# Changing a minibinder against an Actinomycetota phosphoesterase

The target was a phosphoesterase from Actinomycetota.

Target sequence: MKIVVLADTHTSGMTRALPASAWPYLETADHVLHGGDVTDPALLDEIAALAPVTVVMGNVDGLDVKDWGATEVAEVELGGIRIAMLHDSGPRSGRRDRLKKRFPDARVVVFGHSHMPVNEDDGELLLFNPGSPTWKRRAPFPSMGILWIENGGVEGEVFPA

Starting binder sequence: QHYDFTDEEEYEIWLRLFEELARERGMTEEDIARMQQDEEAYREFFRELLKRYQRFMRAAERQ

This is the structural model for those sequences.
């Protein structure tokens, strides 16, 4: 099972779009997770034509993204793996312990906000931030992610977009 | 957390770790340019770069 993970896409009509290299990954996805800061829900329509989408609200998202179906927190089970998602994980300090307490049954917590990629698994909880495919806020490289789910296991990858 | 890196400081950390990894692999500037145009090679390089970045950031938090 291939889960494509995006966050902080900040798409704006025709002026800011996903890089062309992202679409082949989306076309073969079994599910898409979007960690928030979509901005223009037209992107969600395009992705939803290819695969099921779960999306959370980011800081810049308005009523149009909410009306599309974004929630403050999402929890899904995919391939036997429990995944929680929210936009802002809070401060880096103490983040793992804080998220374990908040989502005690989650195998993965997906988040965005910082635009900084995170792929950290301690064997109990995978912390996963795909970065941003369109924005270079704190890293020199746009990025996106994949969660690979097979036989009750999960493995994350973040790569340049 | 008392010590947050600025956006410019985090950018410099990424560039430094990038250059260190490329140097350890004996890559010339031409090798780097070729790698960045090869999707599979760049994904592998980025995977290792991210591991180094995360180790660096965890070490900084323990200070």
């Amino acid at each position: 099972m291939k889960i494509v993970v995006l966050a902080d896409t900040h798409t704006s009509g025709m002026t800011r779009a996903l890089p062309a290299s992202a679409w082949p990954y989306l076309e073969t996805a079994d599910h898409v997770l979007h960690g928030g800061d979509v901005t223009d829900p037209a992107l969600l329509d395009e992705i939803a034509a290819l695969a099921p989408v779960t999306v959370v609200m980011g800081n810049v998202d308005g009523l149009d993204v909410k009306d599309w179906g974004a929630t403050e927190v999402a929890e899904v089970e995919l391939g036997g793996i429990r995944i929680a998602m929210l936009h802002d994980s809070g401060p880096r300090s103490g983040r793992r312990d804080r998220l374990k307490k908040r989502f005690p049954d989650a195998r993965v917590v997906v988040f965005g906000h910082s635009h900084m990629p995170v792929n950290e698994d301690d064997g109990e909880l995978l912390l996963f931030n795909p970065g941003s495919p369109t924005w270079k806020r704190r890293a020199p490289f746009p990025s996106m992610g994949i969660l690979w789910i097979e036989n009750g296991g999960v493995e994350g990858e973040v790569f340049p977009a | 957390q008392h010590y947050d890196f600025t956006d410019e400081e985090e950018y410099e950390i990424w560039l430094r770790l990038f250059e260190e990894l490329a140097r350890e692999r004996g890559m010339t500037e031409e090798d780097i340019a070729r790698m960045q145009q090869d999707e599979e090679a760049y994904r592998e390089f980025f995977r290792e770069l991210l591991k180094r970045y995360q180790r660096f950031m965890r070490a900084a938090e323990r200070q």

Every structure and outcome here reflects a model's prediction of the interface, not a laboratory measurement.

## Candidate 1: R43M and Y53I

With R43M and Y53I, both in helix 3, the binder ranked far worse than the starting design. Binder R43 had formed a salt bridge with target E157, hydrogen-bonded to target Y25 and rested against target F159, while binder Y53 had leaned on target M116.

Methionine has neither arginine's charge nor its hydrogen-bond donors, and isoleucine lacks tyrosine's reach. Either loss could explain why the model no longer placed the binder reliably. The starting design remained the template, the best design so far and the basis for the next changes.

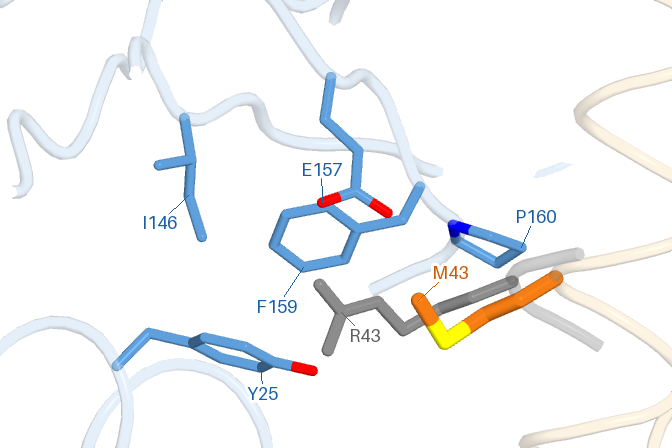
R43M is shown near target Y25, E157 and F159, with the old side chain gray, the new one orange and target residues blue. Throughout, dashed lines are the polar contacts of just the one model drawn; the text follows the consensus of the predictions, so the two can differ.

## Candidate 2: W14D and R43W

W14D and R43W together were predicted to weaken binding severely. In helix 1, binder W14 had covered a largely nonpolar target patch made of M116, P117, A139, P140 and F141. Aspartate is small, charged and costly to bury, so it probably suited that patch poorly. Tryptophan at binder position 43 also could not keep the salt bridge to target E157. No dependable arrangement emerged, and neither change was kept.

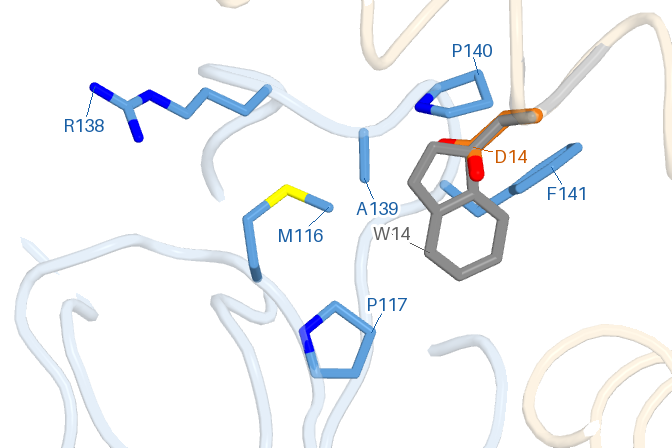
W14D, laid onto the earlier design's pose, is shown with target M116, P117 and R138 through F141.

## Candidate 3: F46M and Q54Y

The candidate carrying F46M and Q54Y was much less likely to bind, by the model. Binder F46, in helix 3, had nestled among target P117, F141, V158, F159 and P160. Two turns along, binder Q54 had hydrogen-bonded to the backbone of target N119 and touched target E120.

Flexible methionine may have replaced a flat ring poorly, or tyrosine may have been too bulky to reproduce glutamine's bond. The predicted complex was too uncertain to tell, and the template stood.

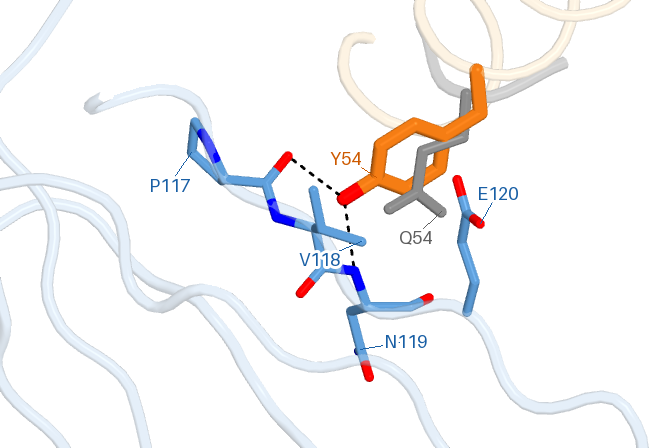
Q54Y is shown beside target P117, V118, N119 and E120.

## Candidate 4: E39S and F46E

Combining E39S with F46E was expected to hurt badly. Binder E39, in helix 3, had hydrogen-bonded to target Y25, which a short serine might not reach. F46E put a negative charge where the binder's ring had met hydrophobic target residues, a plausible penalty, though it was not tested alone. The model found no convincing fit, and the pair was dropped.

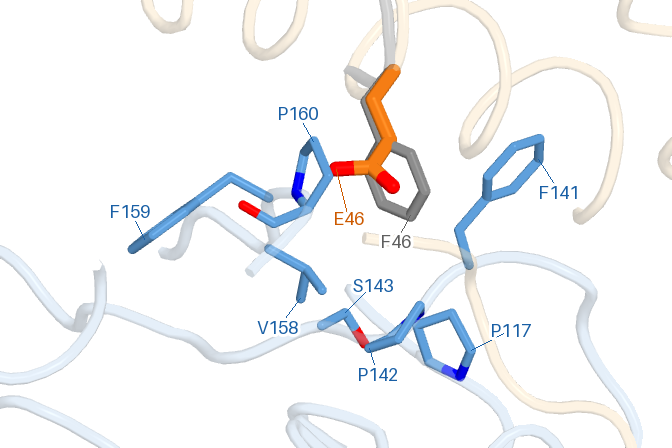
F46E, overlaid on the earlier design's pose, appears among target P117, F141 and V158 through P160.

## Candidate 5: D7E and F46Y

With D7E and F46Y, the modelled interaction got stronger. Binder Y46 kept the neighbours that phenylalanine had, reached target S143 and added a hydrogen bond to the backbone of target P140. Tyrosine seemed to suit the site by preserving the ring while offering a hydroxyl to a nearby polar partner.

In helix 1, binder D7 had formed a salt bridge with target R138, whereas E7 made no lasting contact. Binder Y11 also gained contacts with target M116 and W135. The new hydrogen bond was an attractive explanation, but the two changes were not separated. Both entered the template.

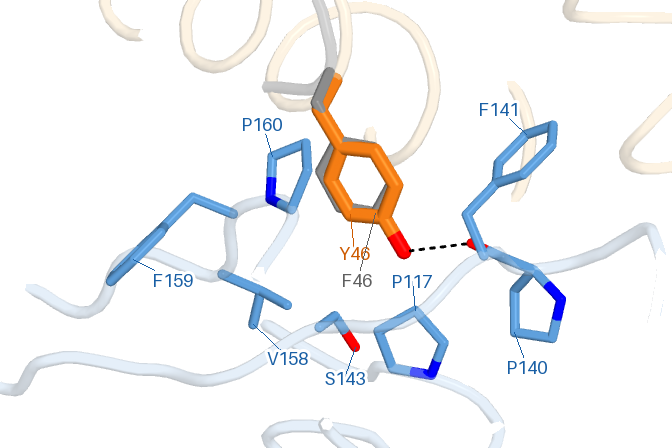
F46Y is shown with target P117, P140, F141, S143 and V158 through P160.

## Candidate 6: E12K and Y46L

E12K and Y46L ranked far below the new template. Binder E12, in helix 1, had no persistent contact with the target, although reversing its charge could have acted indirectly. Leucine at binder position 46 gave up both the ring and the hydroxyl that reached target P140, which seemed the likelier reason the binder's placement became uncertain. Neither change was carried forward.

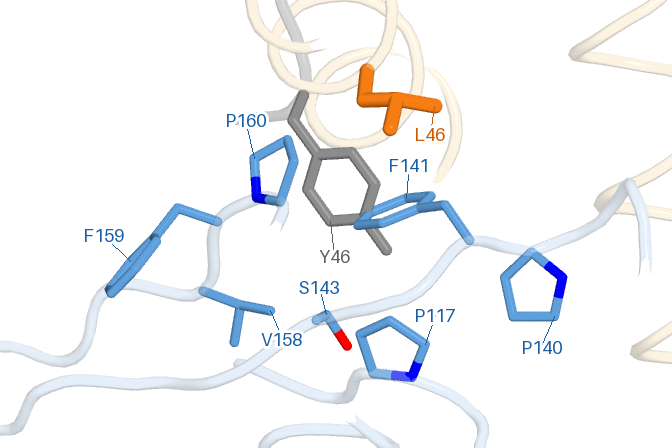
Y46L appears among target P117, P140, F141, S143 and V158 through P160.

## Candidate 7: L15Y and E61Q

The pair L15Y and E61Q was predicted to weaken binding. Binder L15, in helix 1, had rested on target R138, but the larger tyrosine only grazed target R138 and F141. Near the end of helix 3, binder Q61 still touched target R92 but lacked the salt bridge that glutamate had made. Looser packing, the lost charge pair or both may have been responsible. The template was unchanged.

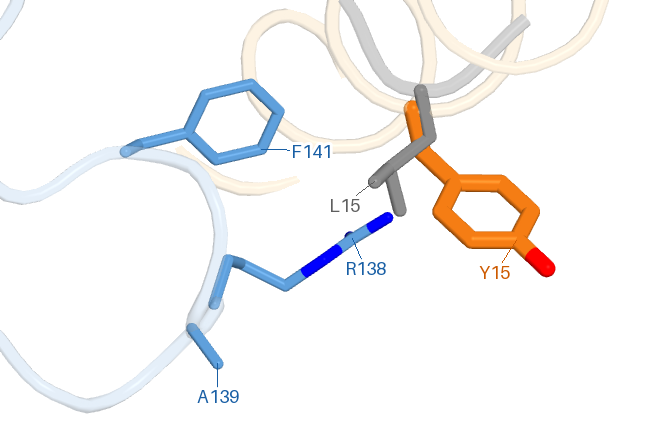
L15Y is shown next to target R138, A139 and F141.

## Candidate 8: R43K and Q54F

By the model, R43K and Q54F made binding far less likely. Lysine kept the positive charge at binder position 43, but not the flat, branched tip that may have helped arginine engage target Y25, E157 and F159 together. Phenylalanine at binder position 54 had no side-chain group to hydrogen-bond with the backbone of target N119. No trustworthy complex was predicted, and both changes were set aside.

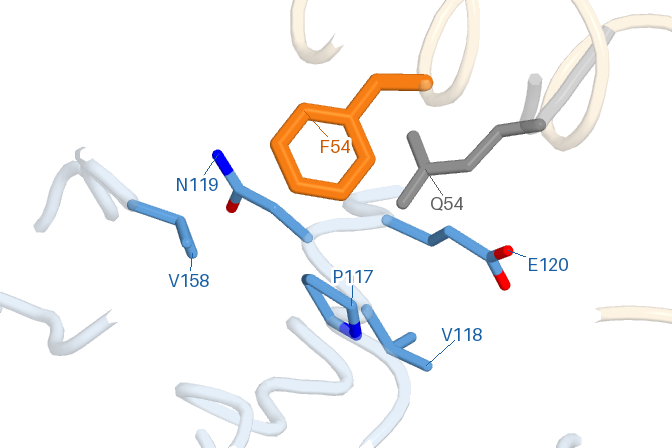
Q54F is shown against target P117 through E120 and V158.

## Candidate 9: Y42G and Y46F

The modelled interaction got weaker with Y42G and Y46F. Binder Y42, in helix 3, had lain against target P160, whereas glycine only brushed target P160 and F141. Glycine also tends to destabilize helices. Binder F46 kept the hydrophobic contacts but lost those with target S143 and the P140 backbone.

Other contacts shifted too: binder D4 gained a hydrogen bond to the backbone of target S93, and binder F18 reached target R138 and A139, while binder Y11 and W14 lost some packing. The gains apparently did not cover the losses, and the template stayed.

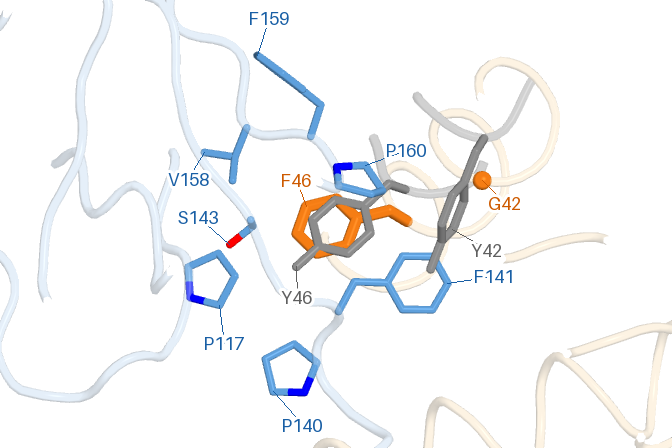
Y46F and Y42G are shown with target P140, F141, S143 and P160.

## Candidate 10: W14F and Y46F

W14F with Y46F ranked about level with the template. Binder F14 kept target P117, P140 and F141 as neighbours and traded target A139 for M116, suggesting that a smaller ring could serve this patch. Binder F46 lost the hydrogen bond to target P140 and contact with target F141, while binder Y11 exchanged target M116 and R137 for R138. The changes may each have been neutral or may have cancelled out. Neither was adopted here.

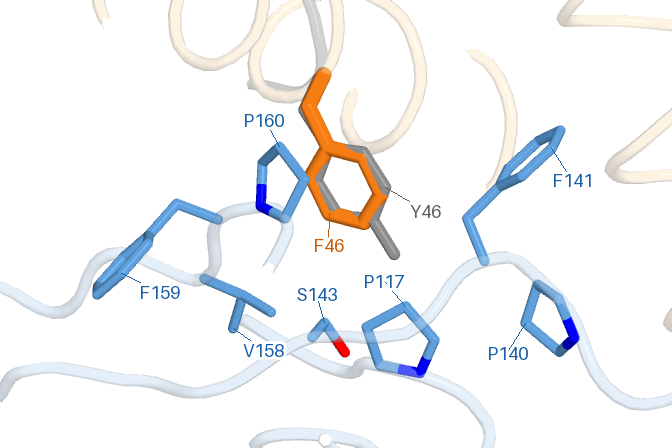
Y46F is shown among target P117, P140, F141, S143 and V158 through P160.

## Candidate 11: W14V and L15Y

A large loss of binding was predicted for W14V and L15Y. Valine was probably too short to span target P117, A139, P140 and F141 as binder W14 had, and its branching is unfavorable in helices. L15Y, which had already appeared in a poorer candidate, again replaced the leucine beside target R138. The model could not settle on a placement, so the template held.

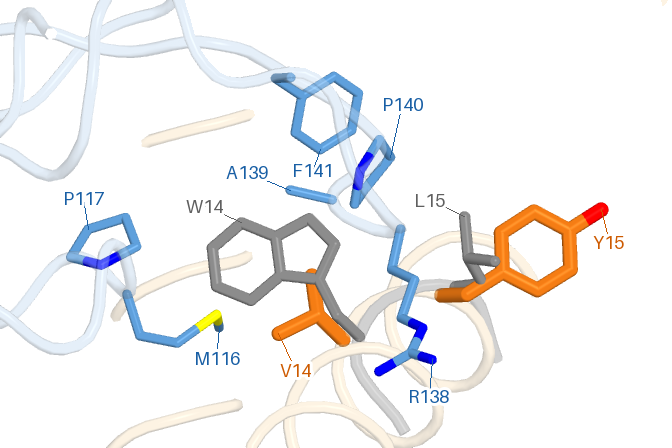
W14V and L15Y appear beside target M116, P117 and R138 through F141.

## Candidate 12: W14Y and R43W

The candidate with W14Y and R43W ranked much worse. Tyrosine kept a ring at binder position 14, though it brought a hydroxyl to the nonpolar patch around target P117. R43W again removed the arginine that had engaged target Y25 and E157, which alone might have explained the result. With no reliable structure, this said little about tyrosine itself, and both changes were discarded.

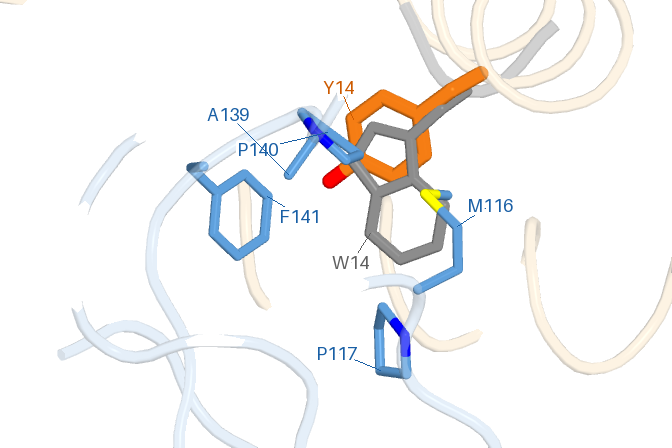
W14Y is shown with target M116, P117, A139, P140 and F141.

## Candidate 13: Y11Q and W14F

Y11Q and W14F were predicted to strengthen binding. Binder F14 touched target P117, A139, P140 and F141, as tryptophan had, and added target M116. Binder Y11 had spread across target M116, W135, R137, A139 and P140, whereas Q11 touched only W135.

The gain therefore did not come from a longer list of contacts. One reading was that the slimmer glutamine let phenylalanine settle across the patch. Another was that W14F had also helped in candidate 10, masked there by the loss of binder Y46. Both changes joined the template.

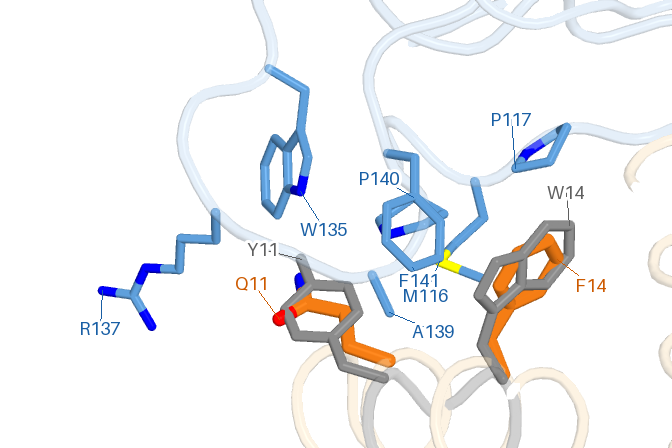
W14F and Y11Q are shown with target M116, P117, W135, R137 and A139 through F141.

## Candidate 14: F14W and L15F

With F14W and L15F, the modelled interaction became much weaker. Binder W14 missed target M116, and binder F15 only skimmed target A139 and F141, where leucine had sat against A139. In helix 3, binder Y46 lost contact with target F141, and binder Y53 lost the hydrogen bond it made to target R92 in the template.

Tryptophan had been tolerated earlier, so enlarging two adjacent side chains, or L15F alone, may have disturbed the fit. The template kept F14 and L15.

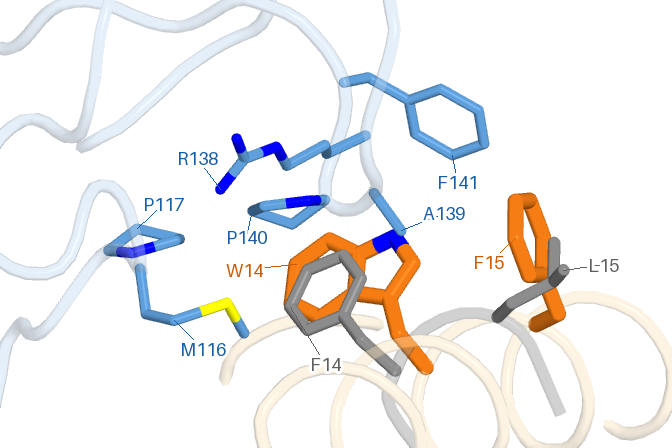
F14W and L15F appear near target M116, P117 and R138 through F141.

## Candidate 15: E8D and Y53T

E8D and Y53T were expected to hurt greatly. In helix 1, binder D8 gained a salt bridge with target R137, where glutamate had made no stable contact. Binder T53, however, lost both the hydrogen bond to target R92 and the packing against target M116. Threonine was probably too short, echoing the isoleucine in candidate 1. The new charge pair did not rescue the candidate, and neither change was kept.

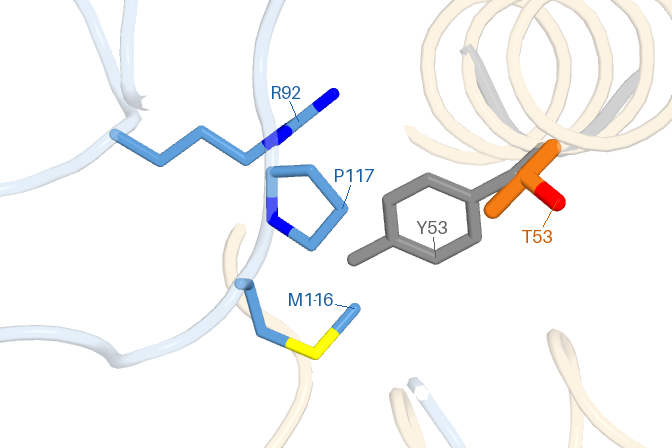
Y53T is shown near target R92, M116 and P117.

## Candidate 16: Q11F and L15R

Q11F and L15R left the candidate less likely to bind, by the model. Binder F11 contacted target M116, A139 and P140 instead of W135. Binder R15 made only glancing contact with target R138 and A139, bringing like charges near each other.

Meanwhile, binder F14 lost target A139, and binder Y46 lost target P117 and its hydrogen bond to P140. The added ring may have gained contacts at the expense of more valuable ones. The template was retained.

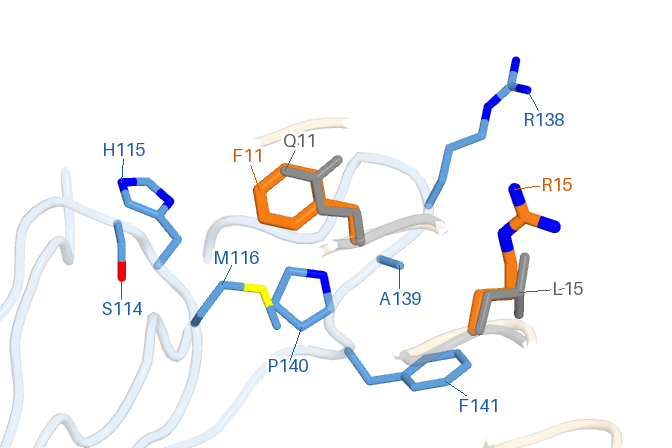
Q11F and L15R are shown with target S114 through M116 and R138 through F141.

## Candidate 17: F18Y and Y42L

F18Y and Y42L ranked worse than the template. Binder Y18, in helix 1, still met target F141, and binder L42 still met target P160, so the local contacts did not explain the result. Elsewhere, binder Y46 lost target S143 and binder Y53 lost its hydrogen bond to target R92, perhaps through a small shift in seating. Both changes were left behind.

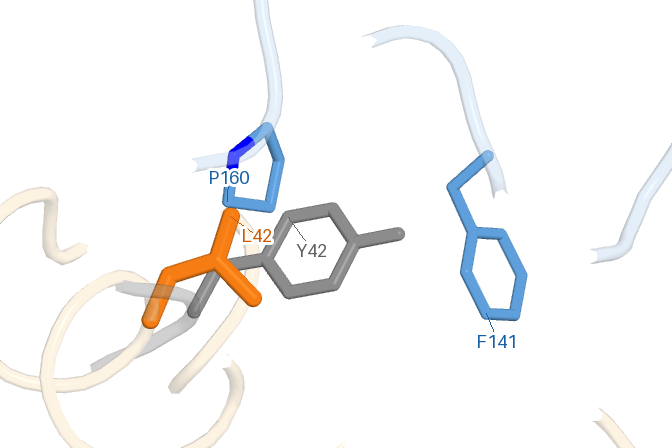
Y42L is shown beside target F141 and P160.

## The resulting design

Candidate 13 was the best overall. It carried D7E, Y11Q, W14F and F46Y, and ranked far better than the start, with a confidently predicted interface.

Final binder sequence: QHYDFTEEEEQEIFLRLFEELARERGMTEEDIARMQQDEEAYREFYRELLKRYQRFMRAAERQ

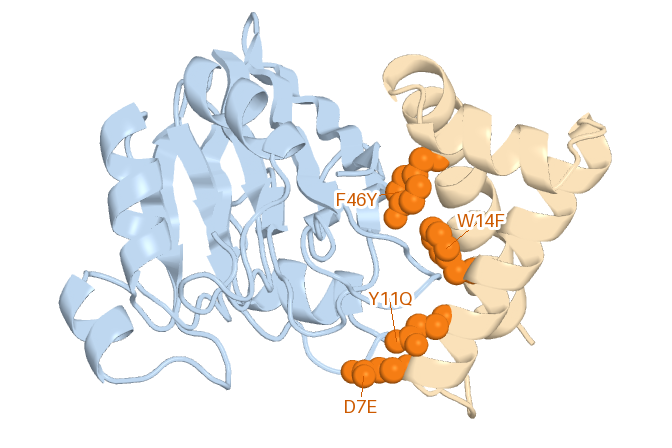
The whole final complex is shown with the target pale blue, the binder pale orange and the side chains that differ from the start as orange spheres.

## What this target wants from a binder

Because changes came in pairs, preferences at single positions remained inferences. The predictions favored an aromatic centre: phenylalanine at binder position 14, against target M116, P117 and A139 through F141, and tyrosine at binder position 46, among target P117, F141 and V158 through P160, with a hydrogen bond to the P140 backbone. Tryptophan at 14 and phenylalanine at 46 were also workable. Binder Q11, L15, F18 and Y42 supplied the surrounding packing.

Around that centre, the predictions favored long side chains with specific polar partners: binder R43 with target Y25 and E157, binder E39 with target Y25, binder Q54 with the target N119 backbone, and binder Y53 and E61 with target R92.

By the model, the binder changes to avoid were removing the ring at 14, 42, 46 or 53, enlarging L15, replacing R43 even with lysine, and putting an aromatic side chain at 54.